The binder covered a patch of strands, together with an adjoining loop and helix, on the FDX-ACB domain of the phenylalanine--tRNA ligase beta subunit from Corynebacterium efficiens. On this surface, aromatic side chains lay among acidic ones.

Target sequence: SAFPALHQDIALVVDETVPAEQVRAVVEEGAGELVETVELFDVYRSEQLGEGKKSLAFSLLFRAPDRTLTDEEANVARLAAAELAKERLGAEMR

The starting antibody Fv: VH: EVQLVQSGAEVKKPGESLKISCKGSGYTFTDYHIGWVRQMPGKGLEWMGIIMPKYDFSRYSPSFQGQVTISADKSITTAYLQWSSLKASDTAMYYCARYERRLGILTVDLWGQGTLVTVSS VL: DIVMTQTPLSSPVTLGQPASISCRSSQSLQYTDDTYVLSWLQQRPGQPPRLLIYEASNRASGVPDRFSGSGAGTDFTLKISRVEAEDVGVYYCMQTYFEPSTFGGGTKVEIK

Modelled complex:
């Protein structure tokens, strides 16, 4: 595409038993058609996060084939991804 | 060959600043994380923190939070450890370490040769 | 923080005889039924640490088969079946499952 990409991050806390790829796939689905890539870049566990929990950080790259995206459009898609992850997997955005 | 090459030994006085480097070569630098580990003379290993160079994102051990700055320049495949004001108690060997992410976990799979920092009056 | 406790502190061994090093973590390092996030490192005199064993039991590339790791949950062991002169050094267990990453106190292996 000739149009620039917009980058957003999302951090989600899930139960340890939820596979990271399942979370990635739900984030990709929830972000919709403007998302180009969803990439896991961090896995975080600590006593403070809580028993049986992990935090997964994803990098989302948004691009439209025919226009320049606004920050607002990308953020709406990012929040939609978080909401679907919450509904499907019990994920909580951090 | 795959390696982490650190900058040379440093002799400093208390209060001076210092930035030491860790250059990764032979692999895709941004696919891995870089951690820093301190070994005080005659002592064991202490984790200081980690950086994810692709995202310019770092986290620190509570023991080192506010004491050092970890950074990276991915254009030259180099991570850094930096002090604004050295103390004699900072005398130690400092290692960088490469973290490989596999299936949602991290493992240190490669170590730099170490940088000896000596801080004395 | 996860406390890693190694025993013994020192292991003098006759050349060619086995050595065994124990590591205990204050919490389980189990990621899956078969995966434990525990590494063993070797630090020869004057050298940086080197990965020997990852995920409790897997030898890293280039590590001789006289080194083996075992264990589960919170209790792990590194064995050297026949100690050679080049095996002299300090061995550390390391967990990278919880942050901060933490190390055992080290076990010095030496030829007596």

All structures and outcomes here were computed rather than measured, with each effect judged by how a structure prediction model scored the interface. Binder residues carry H: for the heavy chain or L: for the light chain, and target residues have no prefix. Numbering is sequential along each chain and follows no antibody scheme.

At the start, CDR-H2 lay over the strand residues E39, F41, D42 and Y44, while CDR-H3 reached L40, F41 and the loop residue R45. The light chain covered Y44 through E47. Each trial mutated the best design so far, the incumbent, and was compared with it. Mutations were carried forward only if the variant was superior.

Trial 1 made L:Y97N, which was far inferior by the score. This CDR-L3 tyrosine had rested against R45, and an aromatic ring offers an arginine a broad face that asparagine cannot supply. The variant could not be placed on the target with confidence, so lost packing was only an inference from the earlier structure.

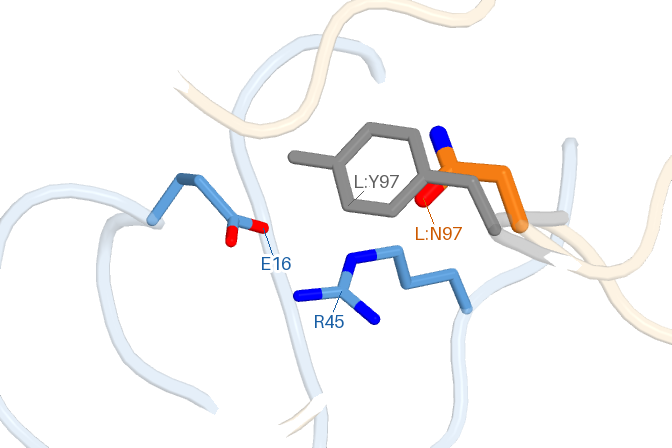
L:Y97N near E16 and R45, with the old side chain in gray, the new one in orange and target residues in blue. In every panel, a dashed line is a polar contact in that particular model; the text goes by what most predictions agree on, which may be fewer bonds.

In trial 2, H:R59V proved far inferior to the incumbent. From CDR-H2, the arginine had formed a salt bridge with D42 and leaned on Y44. Valine is short and uncharged, so it probably could do neither job, although there was no reliable model of the new complex to confirm this.

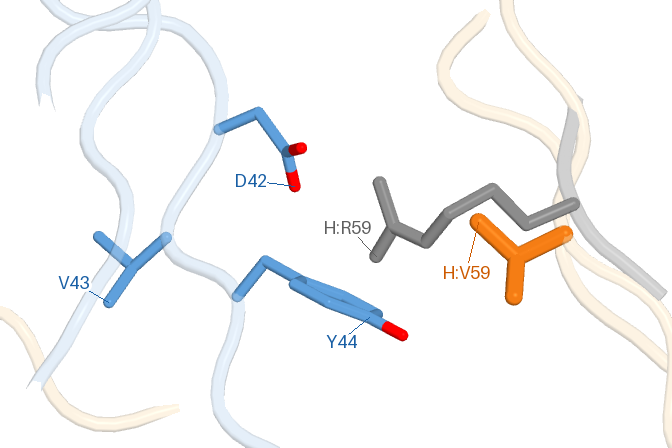
H:R59V laid onto the incumbent's pose, with D42, V43 and Y44.

Trial 3 combined H:R101G with L:F98R, and the pair was inferior by the score. H:R101 in CDR-H3 had hydrogen-bonded to the L40 backbone and lain against L40 and F41, while L:F98 in CDR-L3 had covered R45 and S46. Glycine removed one side chain altogether, and the new arginine may have brought like charge close to R45. The variant's placement was uncertain, and the two effects could not be separated.

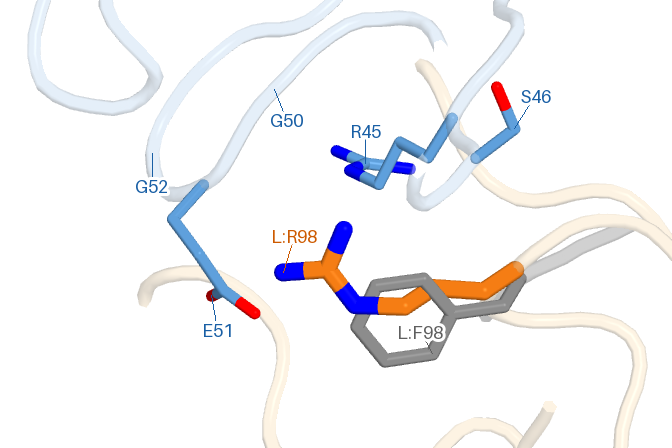
L:F98R with R45, S46 and the stretch from G50 to G52.

L:E99V, in trial 4, scored as far inferior. This CDR-L3 glutamate had touched Y44, and its backbone had hydrogen-bonded to the backbone of R45. Valine has the same backbone groups, but its branched, nonpolar side chain may have fitted poorly beside Y44 or altered the loop's shape. No dependable structure emerged to test either idea.

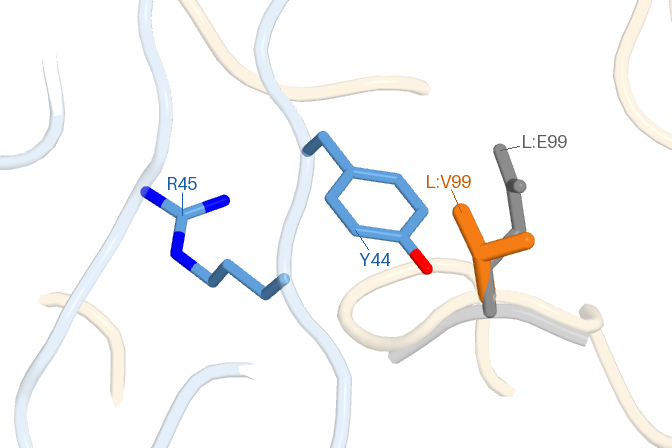
L:E99V superimposed on the incumbent's pose, beside Y44 and R45.

Trial 5 introduced H:I105K and gave an inferior design. The CDR-H3 isoleucine had only grazed R45, and the variant had no well-defined position on the target, so the contacts did not explain the result. Repulsion between lysine and R45 was one possibility.

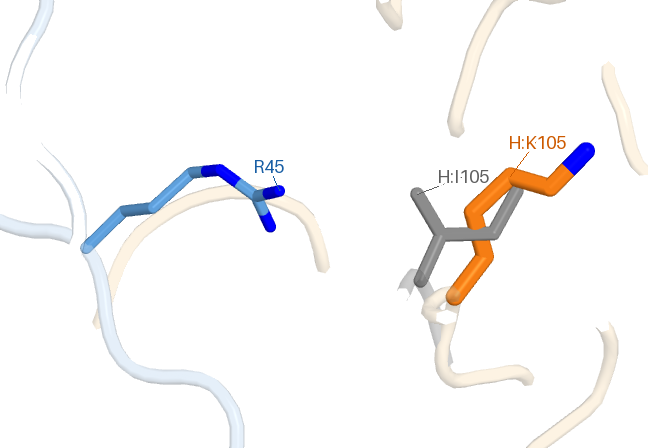
H:I105K next to R45.

With L:Y97F, trial 6 was far inferior by the score. Phenylalanine kept the ring that had met R45 and lacked only the hydroxyl, yet the model could no longer settle on a complex. Ring packing alone therefore seemed insufficient here. The hydroxyl apparently mattered, though the starting contacts did not show why.

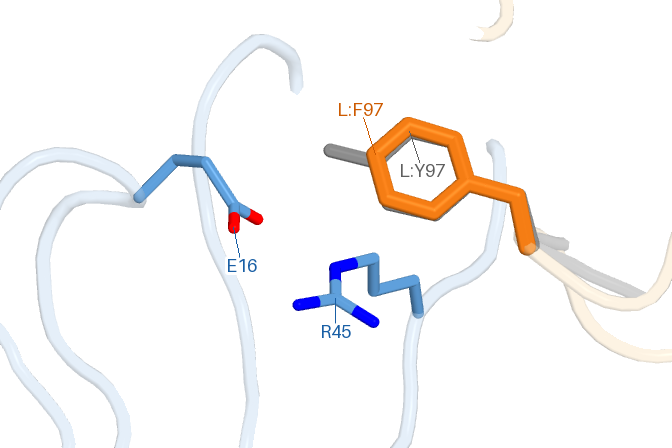
L:Y97F overlaid on the incumbent's pose, with E16 and R45.

Trial 7 made H:Y55K, which was superior by the score. The CDR-H2 tyrosine had hydrogen-bonded to E39 and rested on F41 and S59. Lysine gave up the E39 bond but stayed against F41, hydrogen-bonded to S59 and reached D9 to form a salt bridge. It probably suited this spot because its hydrocarbon stem could lie along a ring while its charged tip met an acid. The variant became the incumbent.

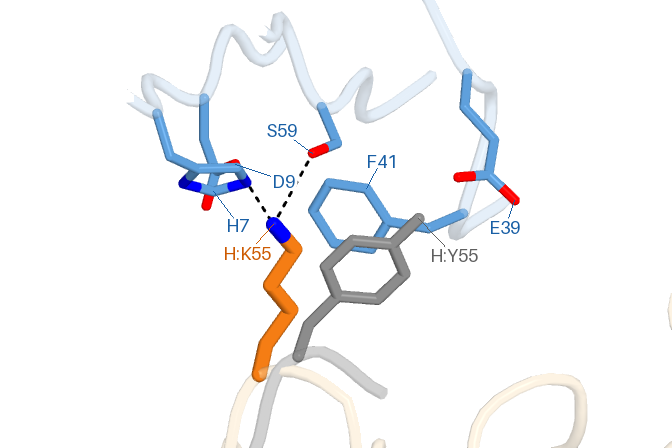
H:Y55K among H7, D9, E39, F41 and S59.

In trial 8, H:K55Y and L:Y97D together were far inferior. The first mutation undid the preceding gain, removing the lysine that paired with D9. The second replaced a tyrosine that, in this incumbent, lay against R45 and hydrogen-bonded to E16. Aspartate would offer less packing surface and might repel E16, but the predicted arrangement was unreliable and this mutation was never tested alone.

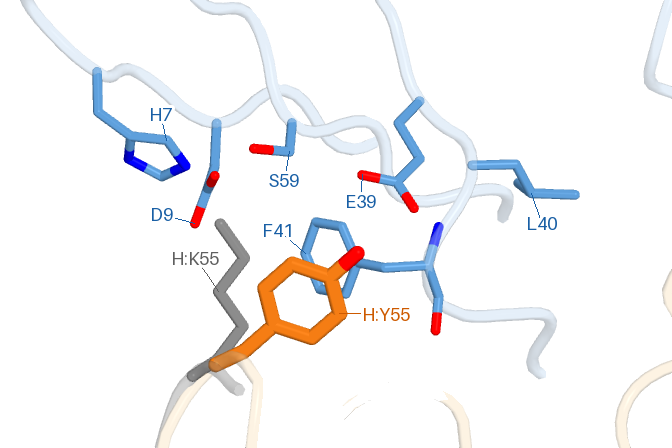
H:K55Y laid onto the incumbent's pose, near H7, D9, E39, F41 and S59.

The mutation in trial 9, L:E99D, was inferior by the score. Aspartate preserved the charge, the contact with Y44 and the backbone hydrogen bond to R45. The losses appeared in the heavy chain, where H:H33 no longer hydrogen-bonded to D42, H:M52 came off F41 and H:K55 stopped packing against D9. Shortening a side chain by one carbon may thus have subtly changed how the whole Fv sat.

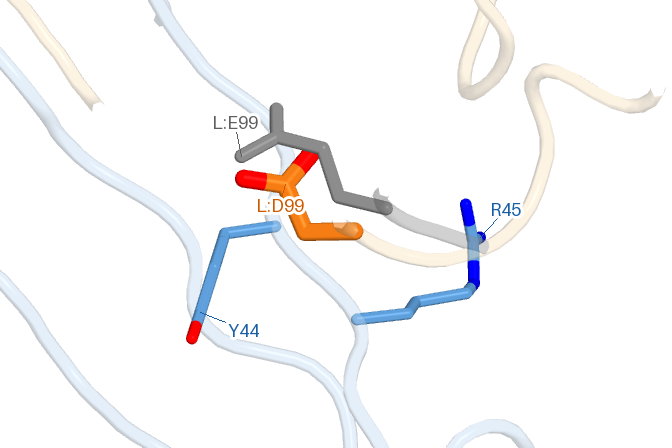
L:E99D beside Y44 and R45.

Trial 10 paired H:R101M with H:L106K in CDR-H3, and the result was superior to the incumbent. Methionine lost the arginine's hydrogen bonds to the backbone of L40 and F41, but extended the packing from those residues to D42 and V43. H:L106 had merely brushed V43, whereas lysine formed a salt bridge with D42 and a hydrogen bond to the V43 backbone. Nearby, H:H33 exchanged its hydrogen bond to D42 for a packing contact.

In effect, the loop's positive charge moved to a position where it had an acidic partner, while a flexible nonpolar side chain lay along the strand. Either change could have supplied the gain, and both were carried forward.

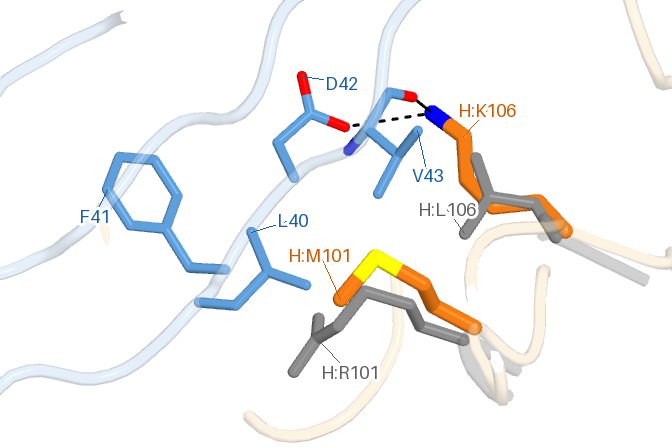
H:R101M and H:L106K along L40, F41, D42 and V43.

H:K55F left the design inferior in trial 11. Phenylalanine still touched F41 and S59, but it could form neither the salt bridge with D9 nor the hydrogen bonds that lysine now made to H7 and S59. Like the earlier comparison with tyrosine, this suggested that a charged tip was worth more here than an aromatic ring.

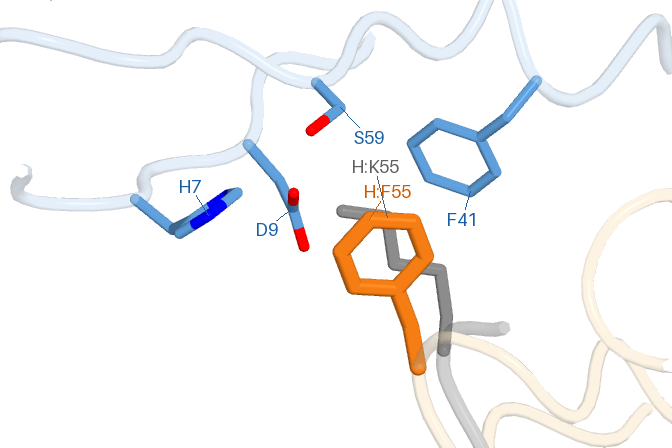
H:K55F with H7, D9, F41 and S59.

Trial 12 tested L:Y97R, and the score rated it far inferior. The tyrosine had lain against R45, so the mutation would have set one arginine beside another. Any attraction to E16 apparently failed to compensate, though the modelled complex was too uncertain to reveal the new contacts.

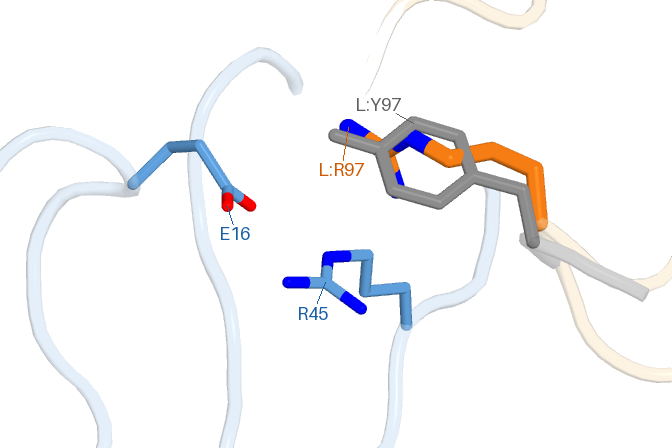
L:Y97R superimposed on the incumbent's pose, near E16 and R45.

Trial 13 brought together H:K55N and L:F98H, an inferior combination by the score. Asparagine stayed against D9 and F41, but made a hydrogen bond to D9 in place of the salt bridge and lost the bonds to H7 and S59. Histidine kept contact with R45 but not S46. E47 also lost its contacts with L:I2 and L:Q27 and ended up close to the like-charged L:D1. With losses on both chains, neither mutation could be singled out.

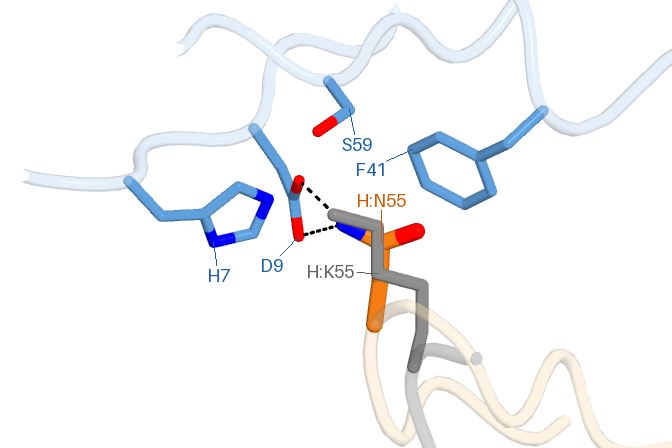
H:K55N amid H7, D9, F41 and S59.

In trial 14, H:G104L came out superior. Glycine at this CDR-H3 position had contributed a hydrogen bond from its backbone to R45. Leucine kept that bond and added contact with A20, on a helix, and V43, on the strand. The likely benefit was that it covered a small hydrophobic patch without sacrificing the polar interaction. The mutation joined the incumbent.

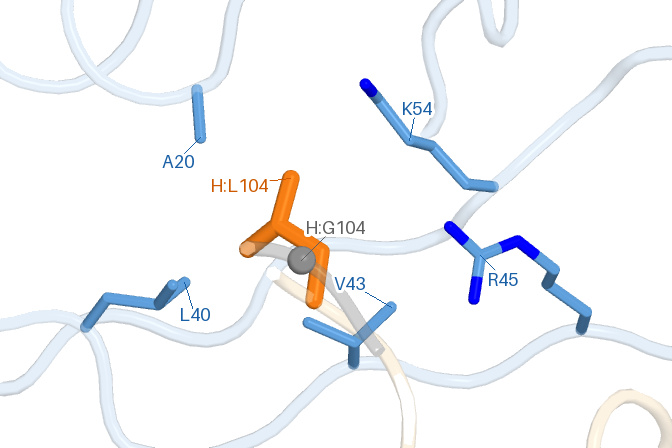
H:G104L with the target's A20, L40, V43, R45 and K54.

L:F98W, the mutation of trial 15, was far inferior by the score. Tryptophan touched E47 as well as R45 and S46, but the binder shifted on the target, separating H:L104 from V43 and L:I2 from E47. The larger ring system seemed to fit only by displacing the Fv, so a local gain in contact came with losses elsewhere.

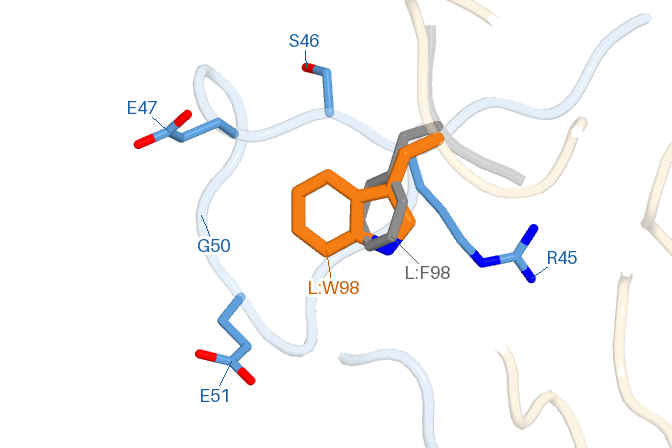
L:F98W near R45, S46, E47, G50 and E51.

Trial 16 made H:H33F in CDR-H1 and yielded a superior design. Both histidine and phenylalanine rested against D42, and the only other change was that H:M52 lost contact with that residue. The contacts thus offered no clear explanation, although a slightly larger, less polar ring may have filled the space better. This variant took over as the incumbent.

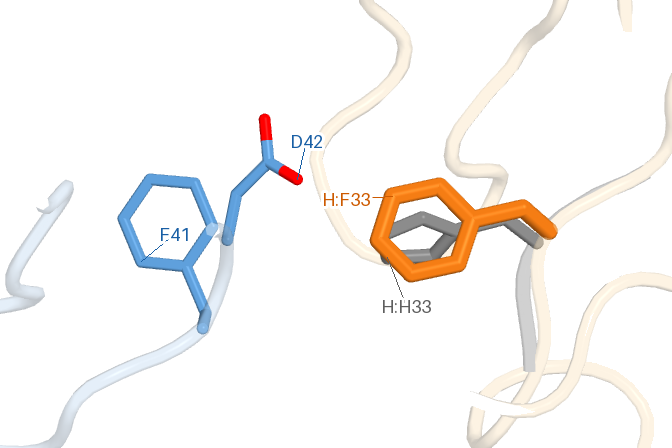
H:H33F beside F41 and D42.

With H:M52N, trial 17 was about level with the incumbent. The CDR-H2 methionine had lain against F41, which asparagine scarcely reached. Meanwhile, H:L104 gained contact with the target's K54 and H:M101 lost contact with V43. These changes may have offset one another, or the methionine may have contributed little where other residues also covered F41. H:M52 was retained.

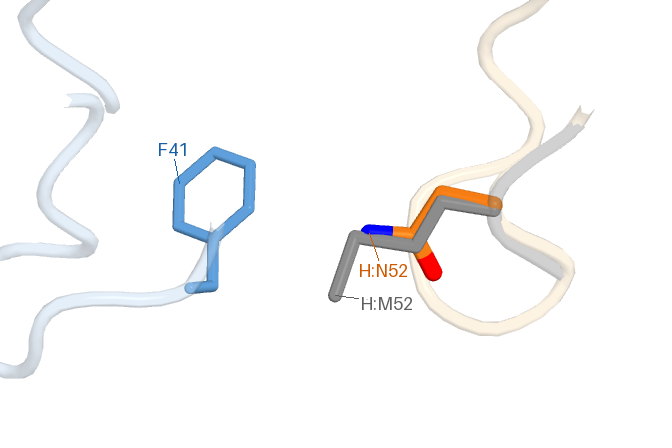
H:M52N next to F41.

Trial 18 combined L:Y97T and L:E99Q, and by the score it was far inferior. In this incumbent, L:Y97 both touched and hydrogen-bonded to R45, while L:E99 still met Y44 and the R45 backbone. Threonine has a hydroxyl but lacks tyrosine's ring and reach, and glutamine has glutamate's length without its charge. No trustworthy complex was predicted. Earlier trials made the loss of tyrosine a plausible cause, but the glutamine's share remained unknown.

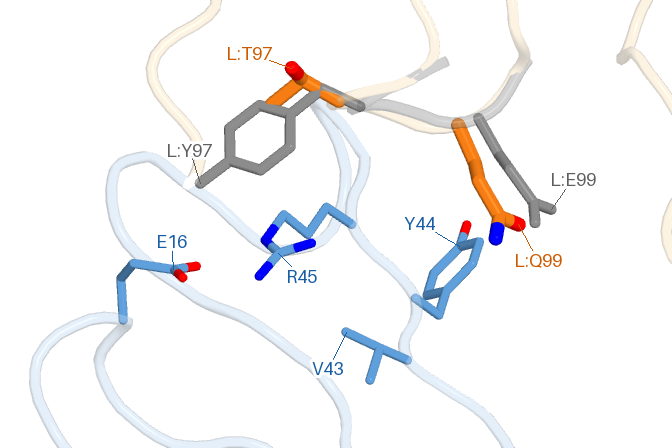
L:Y97T and L:E99Q overlaid on the incumbent's pose, with E16, V43, Y44 and R45.

The best design overall was the variant from trial 16, carrying H:H33F, H:Y55K, H:R101M, H:G104L and H:L106K with an unchanged light chain. It was far superior to the start by the score, and its interface was predicted with confidence.

Its sequence: VH: EVQLVQSGAEVKKPGESLKISCKGSGYTFTDYFIGWVRQMPGKGLEWMGIIMPKKDFSRYSPSFQGQVTISADKSITTAYLQWSSLKASDTAMYYCARYEMRLLIKTVDLWGQGTLVTVSS VL: DIVMTQTPLSSPVTLGQPASISCRSSQSLQYTDDTYVLSWLQQRPGQPPRLLIYEASNRASGVPDRFSGSGAGTDFTLKISRVEAEDVGVYYCMQTYFEPSTFGGGTKVEIK

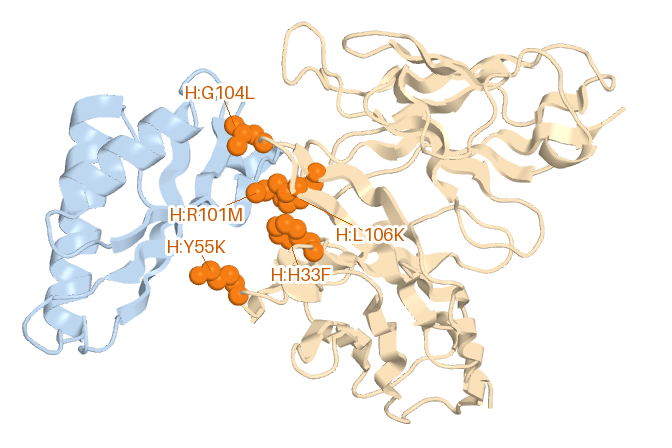
The whole final complex, with the target in pale blue, the binder in pale orange and the side chains that differ from the start as orange spheres.

Against this target, the predictions favored long, positively charged side chains facing the acids on the strands: H:K55 at D9, H:K54 at E39, and H:R59 and H:K106 at D42. Around them they favored nonpolar cover, with H:L104 on A20 and V43, H:M101 along F41 to V43, and the ring of H:F33 against D42. Of these, H:K54 was never varied, and H:M101 and H:K106 were supported only as a pair. H:M52 tolerated asparagine.

Along Y44, R45 and S46, the predictions favored keeping CDR-L3 as it was: tyrosine at L:97 with both its ring and its hydroxyl, phenylalanine at L:98, and glutamate at L:99 with its backbone bonded to R45. For predicted binding, the changes to avoid were replacing that tyrosine, enlarging L:F98 to tryptophan, shortening L:E99, putting lysine at H:105, and removing the positive charge from H:55 or H:59.